# Mutating a minibinder against a PIN domain-containing protein

The target was a PIN domain-containing protein from Ignavibacteria.

Target sequence: MGYLLDSNIIIYASKVENEYVREFIKLNSPFVSFVSVIEVMGFNFPKIEEKEFLEDFFQSAIIHLITNETIKKAVLLKQNKKIALGDSIIAATAIENNLTLVTHNTKDFNWIENLSILDPIKEQ

Starting binder: QKTVRAKRRSSFFDSSFSSARSSFFSSSGGGGSKTSIFLSRIYDFFEVDEEQEEILRLIVLLEQQ

In silico complex, binder last:
Amino acid sequence: MGYLLDSNIIIYASKVENEYVREFIKLNSPFVSFVSVIEVMGFNFPKIEEKEFLEDFFQSAIIHLITNETIKKAVLLKQNKKIALGDSIIAATAIENNLTLVTHNTKDFNWIENLSILDPIKEQ
Amino acid sequence: QKTVRAKRRSSFFDSSFSSARSSFFSSSGGGGSKTSIFLSRIYDFFEVDEEQEEILRLIVLLEQQ
Repeated sequence: MGYLLDSNIIIYASKVENEYVREFIKLNSPFVSFVSVIEVMGFNFPKIEEKEFLEDFFQSAIIHLITNETIKKAVLLKQNKKIALGDSIIAATAIENNLTLVTHNTKDFNWIENLSILDPIKEQ
Repeated sequence: QKTVRAKRRSSFFDSSFSSARSSFFSSSGGGGSKTSIFLSRIYDFFEVDEEQEEILRLIVLLEQQ
């Protein structure tokens, strides 16, 4: 059983107040999609400690490539419901590889059949 | 061939990358050259084949619109 992080969880983990998320990552060594590299690395981080965390995170991460099977599944998801391109690729990657998707935005994904979801964040 | 790791421990956020990234996401025009530099830096950090590069290029272009 493995985990796949959505892009927002990676960003949350870079914030000083979200130690719980960093502990989850440390314990479970989750995977990421290559689309998250683009989305997170393109995000503007004003604090040096956030940049340092993300650099270390991606240096050690195991990253799923986007395959033709990933694209086929993402297309089917987008035909079913309005879903952002990045989210469709992340969900498709999780399904393709039997990974549990780790996300705080569960309503964007909970309609998807054959997708296991874990919200690592308790409401503050 | 479904996964990749970073090639080596090196700074991903050096000054040349920060400049390319900033131009890539904040520019309203002339983005084609800046998009290539941004992706080239990502490809330098990860070992990916030409097919993966093309897929990522298309995704970046679609997400900009």

All structures and binding outcomes here were computed by a model, and none was measured experimentally.

## Round 1

The first mutation put tyrosine in place of the binder's Phe46, a loop residue resting against the target's Phe34, Val37 and Ile63. It was predicted to improve binding greatly, and the variant became the incumbent. Tyrosine kept those hydrophobic partners, while the binder's Phe17 and Ile42 picked up target Met41, and its Phe12 reached target Phe58. Neighbouring segments may have settled better, though the tyrosine's own contacts did not explain the gain.

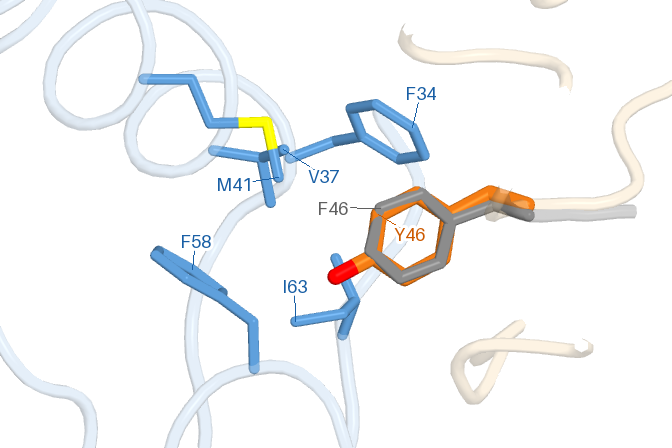
Tyrosine (orange) in place of Phe46 (gray), with target residues in blue, including Phe34, Val37 and Ile63. Here and below, any dashes link polar atoms that lie close in one sampled model; the description keeps to bonds found in a majority of the models.

## Round 2

Leucine went in place of the binder's Val48, a loop residue touching target Phe34. The model predicted impaired binding, so valine stayed. Leucine still met Phe34, but the binder's Gln52 stopped packing against target Ile66. The longer side chain may have nudged the second helix out of position.

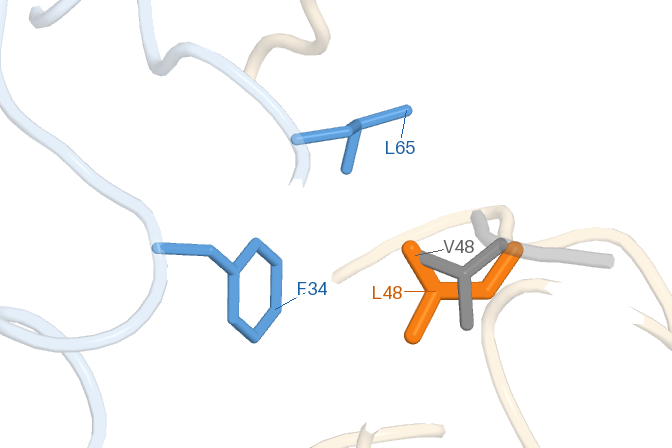
Leucine in place of Val48, near target Phe34 and Leu65.

## Round 3

The binder received glutamine in place of Arg8, proline in place of both Arg9 and Leu62, and lysine in place of Glu63. Both loop arginines had contacted target Gln59. In the second helix, Leu62 had touched target Leu85, and Glu63 lay near the like-charged target Glu39.

Predicted binding was severely impaired, and the set was dropped. The model could not place this variant reliably. A helix-breaking proline at 62 was a plausible cause, but no mutation was tested alone.

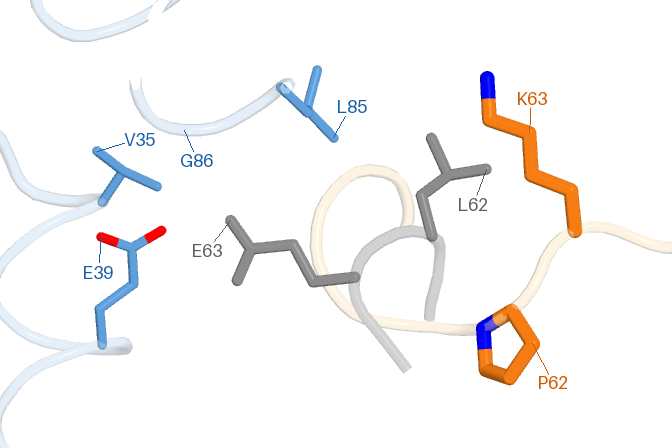
Lysine in place of Glu63 and proline in place of Leu62, overlaid on the earlier pose near target Glu39 and Leu85.

## Round 4

This variant had threonine in place of Ser11, alanine in place of Phe13, proline in place of Arg21 and methionine in place of Gln52. Ser11 had hydrogen-bonded to target Glu55, and Phe13 lay against target Met41, Lys51, Leu54 and Glu55. Arg21 and Gln52 had bonded to the target backbone at Phe43 and Ile66, respectively.

The combination was predicted to impair binding greatly and was discarded. No dependable pose emerged. Losing the well-packed ring or the glutamine's hydrogen bond could each have mattered.

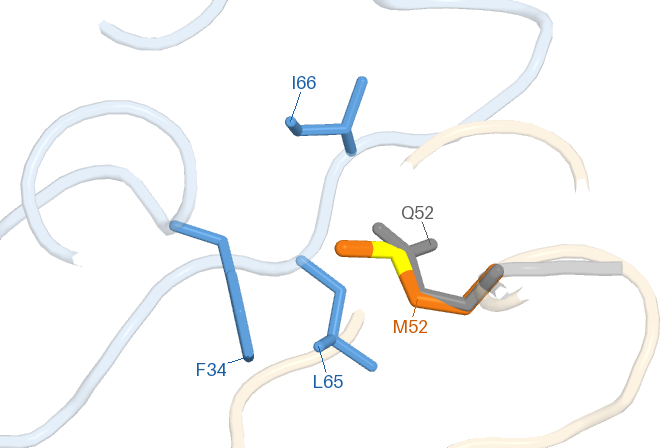
Methionine in place of Gln52, with target Phe34, Leu65 and Ile66.

## Round 5

Alanine was tried in place of Phe17, a binder loop residue touching target Met41. Binding was predicted to improve, making this the incumbent. Alanine made no lasting contact, but Phe38 in the binder's first helix now reached target Ile38 and Met41. Removing one ring perhaps let another take a better position on that patch.

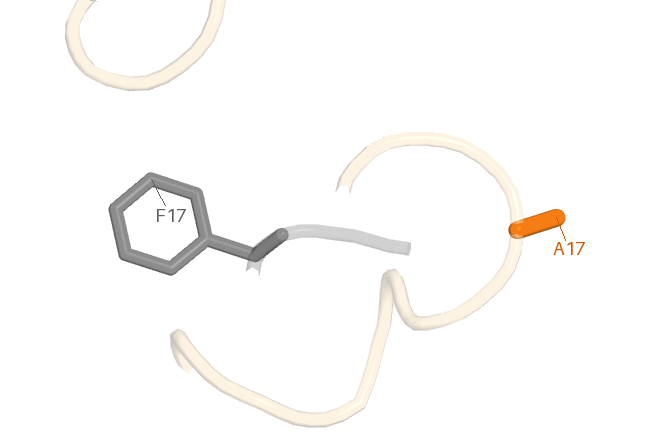
Alanine in place of Phe17, with the old binder overlaid on the new pose.

## Round 6

Next came glutamate in place of the binder's Ser27, a loop residue with no stable target contact. Predicted binding was essentially unchanged, and the incumbent stood. Glutamate found no partner either, so its charge probably faced solvent.

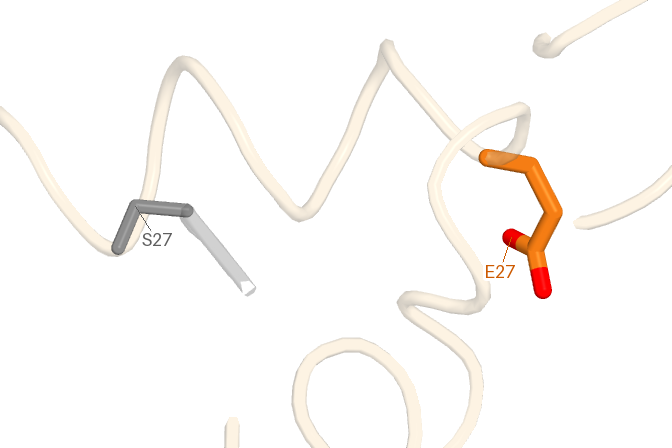
Glutamate in place of Ser27, with the old binder superposed on the new pose.

## Round 7

This round combined methionine in place of Ala6, lysine in place of Arg8, and phenylalanine in place of both Glu51 and Leu56. Ala6 had touched target Gln59, which Arg8 only grazed. In the binder's second helix, Glu51 hydrogen-bonded to target Asn68, and Leu56 sat against target Phe34 and Ile38.

The prediction was greatly impaired binding, and nothing was kept. Met6 added target Phe58, Phe56 retained the leucine's partners, and Phe51 traded the hydrogen bond for packing against target Thr67, Asn68 and Ile71. The binder's Ile59 shifted from target Ile66 toward Val35, suggesting that the bulkier helix sat differently, although no single mutation could be blamed.

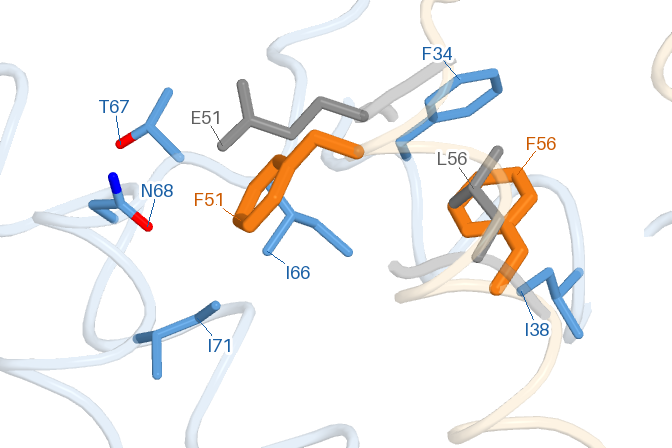
Phenylalanine in place of Leu56 and Glu51, with target Phe34, Ile38, Asn68 and Ile71.

## Round 8

The binder's loops took proline in place of Arg8, aspartate in place of Ser23, leucine in place of Phe24 and tyrosine in place of Gln64. Arg8 had brushed target Gln59, and the others had no persistent contact.

Together they were predicted to improve binding, and all were carried forward. Pro8 still skimmed Gln59, positions 23 and 24 stayed unengaged, and Tyr64 lightly touched target Ile38, Gly42 and Phe43. A stiffer loop or the added ring might have helped, but such faint contacts settled nothing.

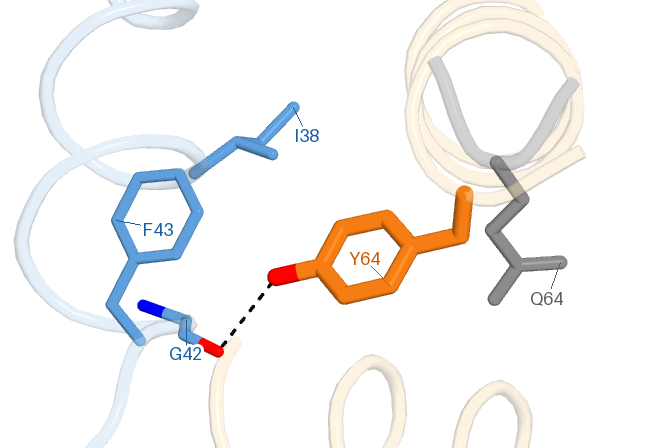
Tyrosine in place of Gln64, near target Ile38, Gly42 and Phe43.

## Round 9

Glutamate was put in place of Gly30, in a binder loop clear of the target. It made no appreciable difference to predicted binding and was not retained. The new side chain also stayed clear, and glycine's flexibility seemed dispensable here.

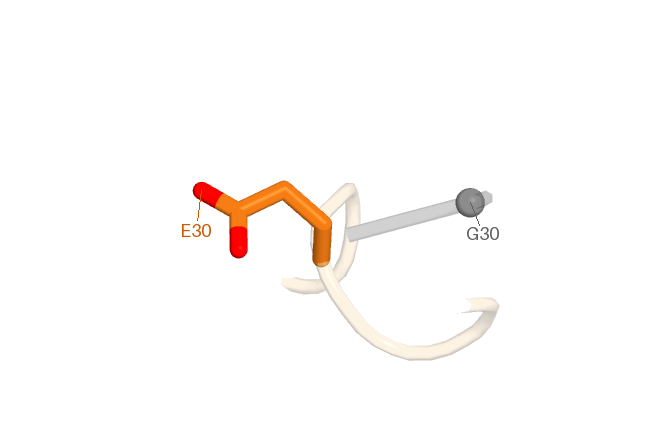
Glutamate in place of Gly30, with the old binder laid over the new pose.

## Round 10

Aspartate in place of the binder's Arg21 reversed the charge of a loop residue that by now had no regular target contact. Binding was predicted to stay about level, so arginine remained. Aspartate was equally detached, which probably explained the indifference to charge.

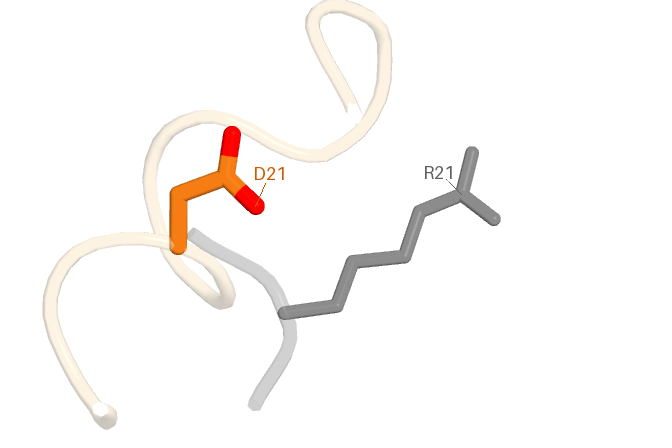
Aspartate in place of Arg21, with the old binder overlaid on the new pose.

## Round 11

Aspartate went in place of Ile59, which projected from the binder's second helix onto target Ile38, Ile66 and Ile89. This was predicted to impair binding drastically and was rejected. The model found no convincing arrangement for the complex. Burying a carboxylate among isoleucines would strip away its water without offering polar partners, the likely reason for the loss.

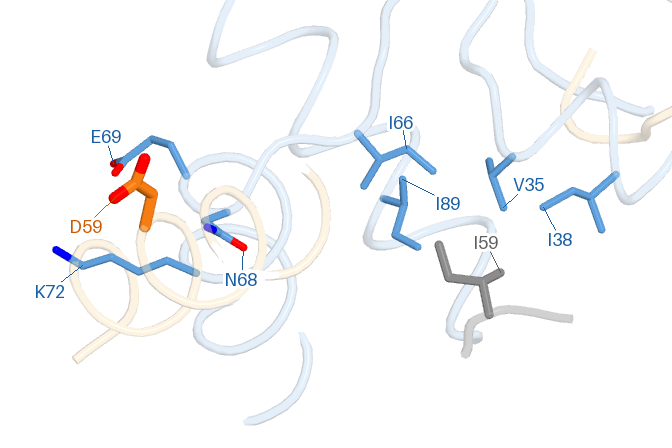
Aspartate in place of Ile59, overlaid on the earlier pose near target Ile38, Ile66 and Ile89.

## Round 12

The binder's Ser28 sat in a loop without a consistent target partner. With glutamate in its place, predicted binding hardly moved, and the incumbent was kept. Glutamate made no contact either, again suggesting an exposed stretch.

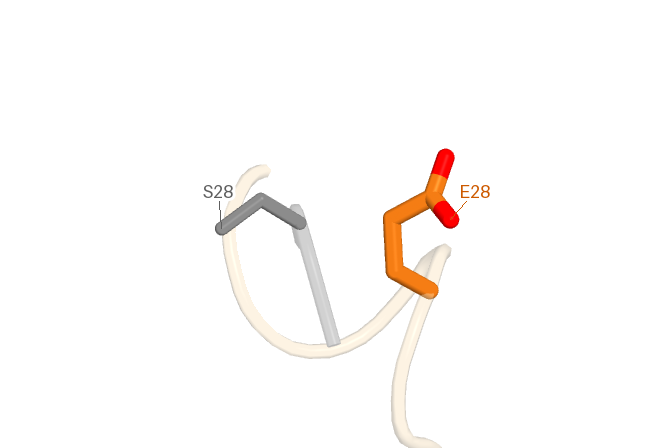
Glutamate in place of Ser28, with the old binder superposed on the new pose.

## Round 13

Threonine in place of the binder's Ser11, the loop residue hydrogen-bonded to target Glu55, was now tested alone. Predicted binding was much the same, and serine stayed. Threonine only grazed Glu55, so that bond appeared expendable, and this mutation alone was unlikely to explain round 4.

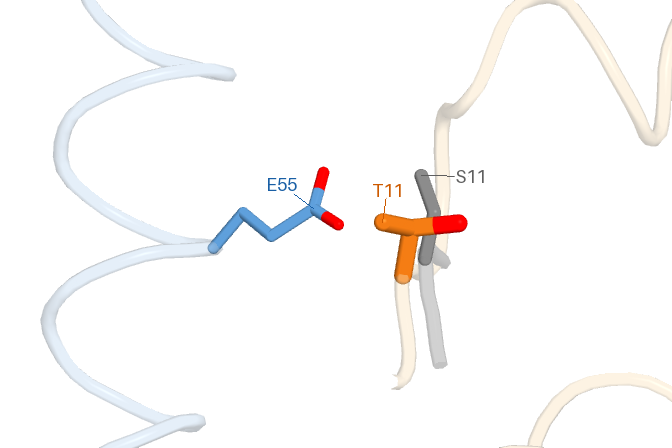
Threonine in place of Ser11, beside target Glu55.

## Round 14

Histidine was tried in place of Lys7, a binder loop residue whose backbone hydrogen-bonded to target Gln59. The model predicted that this would impair binding, and it was set aside. The backbone bond survived. Farther away, the binder's Ile59 lost target Ile38 while its Glu63 gained a bond to the backbone of target Gly86. These contacts offered no clear explanation.

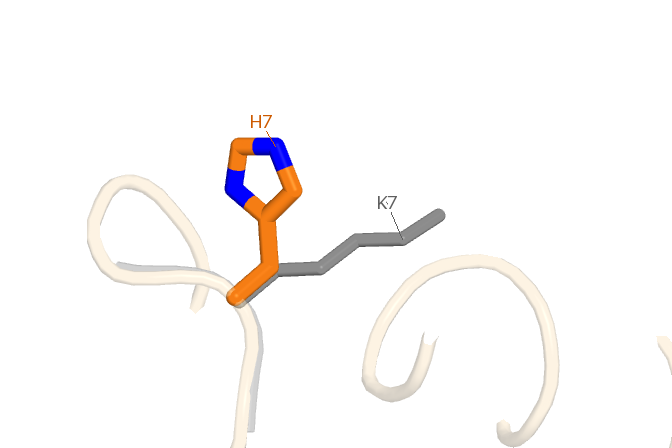
Histidine in place of Lys7, with no target residue close enough to draw.

## Round 15

Tyrosine went in place of the binder's Phe13, which lay against target Met41, Lys51 and Glu55 and bonded to Glu55 through its backbone. No real change in binding was predicted, so phenylalanine remained. Tyrosine kept Met41 and Lys51 but lost Glu55, which the binder's Phe45 picked up. Preserving the aromatic ring was probably enough.

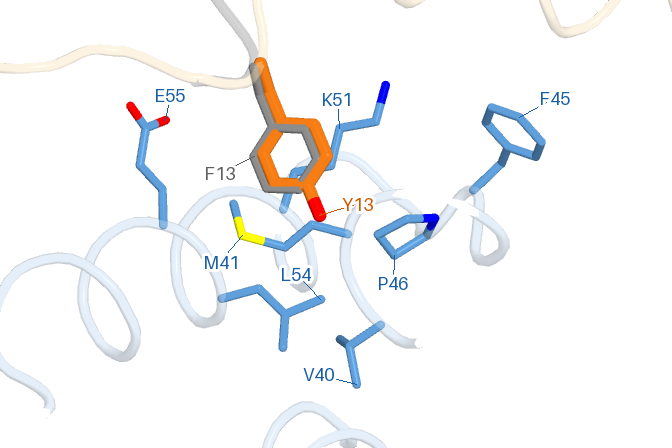
Tyrosine in place of Phe13, with target residues including Met41, Lys51 and Glu55.

## Round 16

Serine was put in place of Arg5, which lay along target Ile62 near the binder's N-terminus and hydrogen-bonded to the backbone of target Ser60. Predicted binding was impaired, and arginine was kept. Serine merely brushed target Ala61 and Ile62, apparently too short to supply either the packing or the bond.

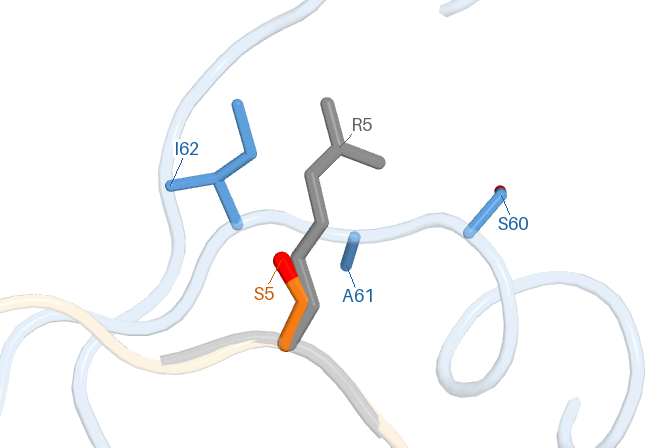
Serine in place of Arg5, near target Ser60, Ala61 and Ile62.

## Round 17

The binder took isoleucine in place of Ser15, glutamate in place of Ser27, asparagine in place of Ser33 and tyrosine in place of Phe45. None of the serines had steady target contacts, while Phe45, in the first helix, rested on target Phe58 and Gln59.

This set was predicted to improve binding and became the incumbent. Tyr45 kept those partners, added target Met41, and hydrogen-bonded to target Glu55 and to the side chain and backbone of Gln59. Ile15 reached target Glu52, while Glu27 and Asn33 stayed free. A ring with a hydroxyl suited this partly polar patch and may have contributed, but it was never tested alone.

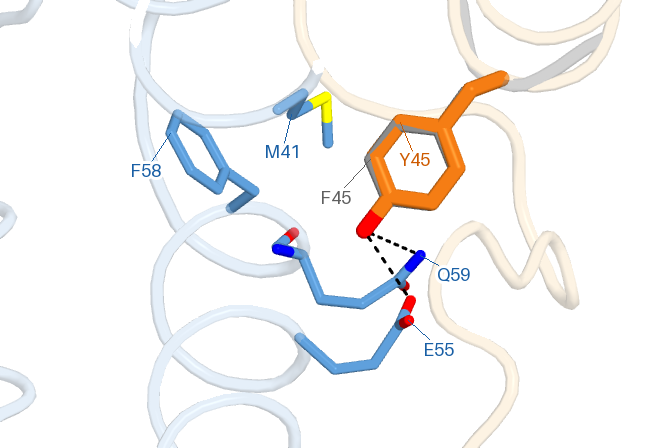
Tyrosine in place of Phe45, with target Met41, Glu55, Phe58 and Gln59.

## Round 18

The binder's loops received isoleucine in place of Val4, glutamate in place of Asp14, and glycine in place of both Ser19 and Ala20. Val4 had nestled against target Phe34, Ile63 and Leu65, pairing its backbone with Ile63. Asp14's backbone bonded to target Lys51, and the other two were unengaged.

Binding was predicted to be impaired, so the incumbent stood. Ile4 kept the backbone pairing but lost its packing against Ile63, and Glu14 and Gly20 only brushed Lys51. A poorer fit, the lost bond or a floppier loop could each have contributed.

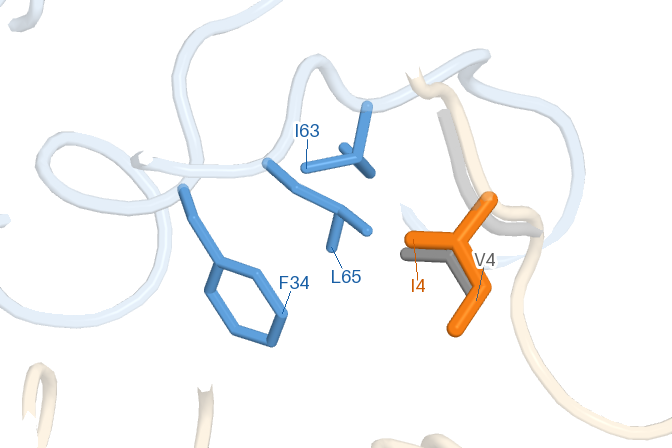
Isoleucine in place of Val4, with target Phe34, Ile63 and Leu65.

## The final design and what the predictions favor

The best design came from round 17 and carried the mutations of rounds 1, 5, 8 and 17. Its interface was modelled with confidence, and its predicted binding was far better than the starting binder's.

Final binder: QKTVRAKPRSSFFDISASSARSDLFSESGGGGNKTSIFLSRIYDYYEVDEEQEEILRLIVLLEYQ

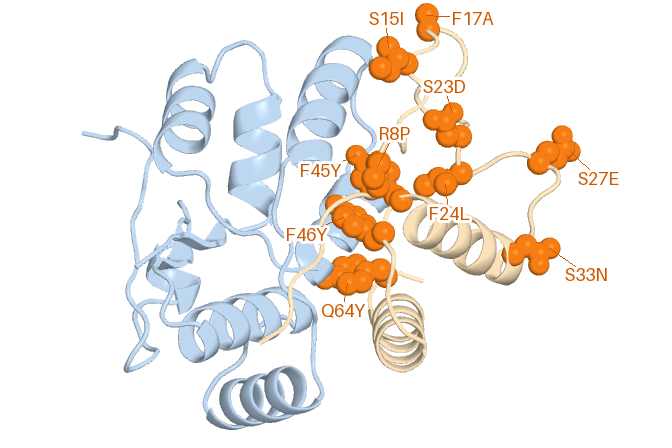
The final complex, with the target in pale blue, the binder in pale orange and side chains that differ from the start as orange spheres.

The predictions favored hydrophobic coverage of the target's Phe34, Ile38, Ile66 and Ile89, supplied by binder Val48, Leu56 and Ile59, with Tyr46 over target Phe34, Val37 and Ile63. Around target Met41 they favored aromatics at binder positions 13, 38 and 45, the last a tyrosine that also bonded to target Glu55 and Gln59. The binder's N-terminus paired its backbone with target Ile63 and Leu65, and a long, hydrogen-bonding arginine was preferred to serine at position 5. Binder Glu51 and Gln52 held polar contacts to target Asn68 and the Ile66 backbone, though neither was tested alone. Binder positions 21, 27, 28 and 30 tolerated acidic residues.

The models argued against a charge at binder position 59, leucine at 48, histidine at 7 and retaining phenylalanine at 17. More tentatively, because these came in combinations, they disfavored proline or bulky rings at the positions tried in the second helix.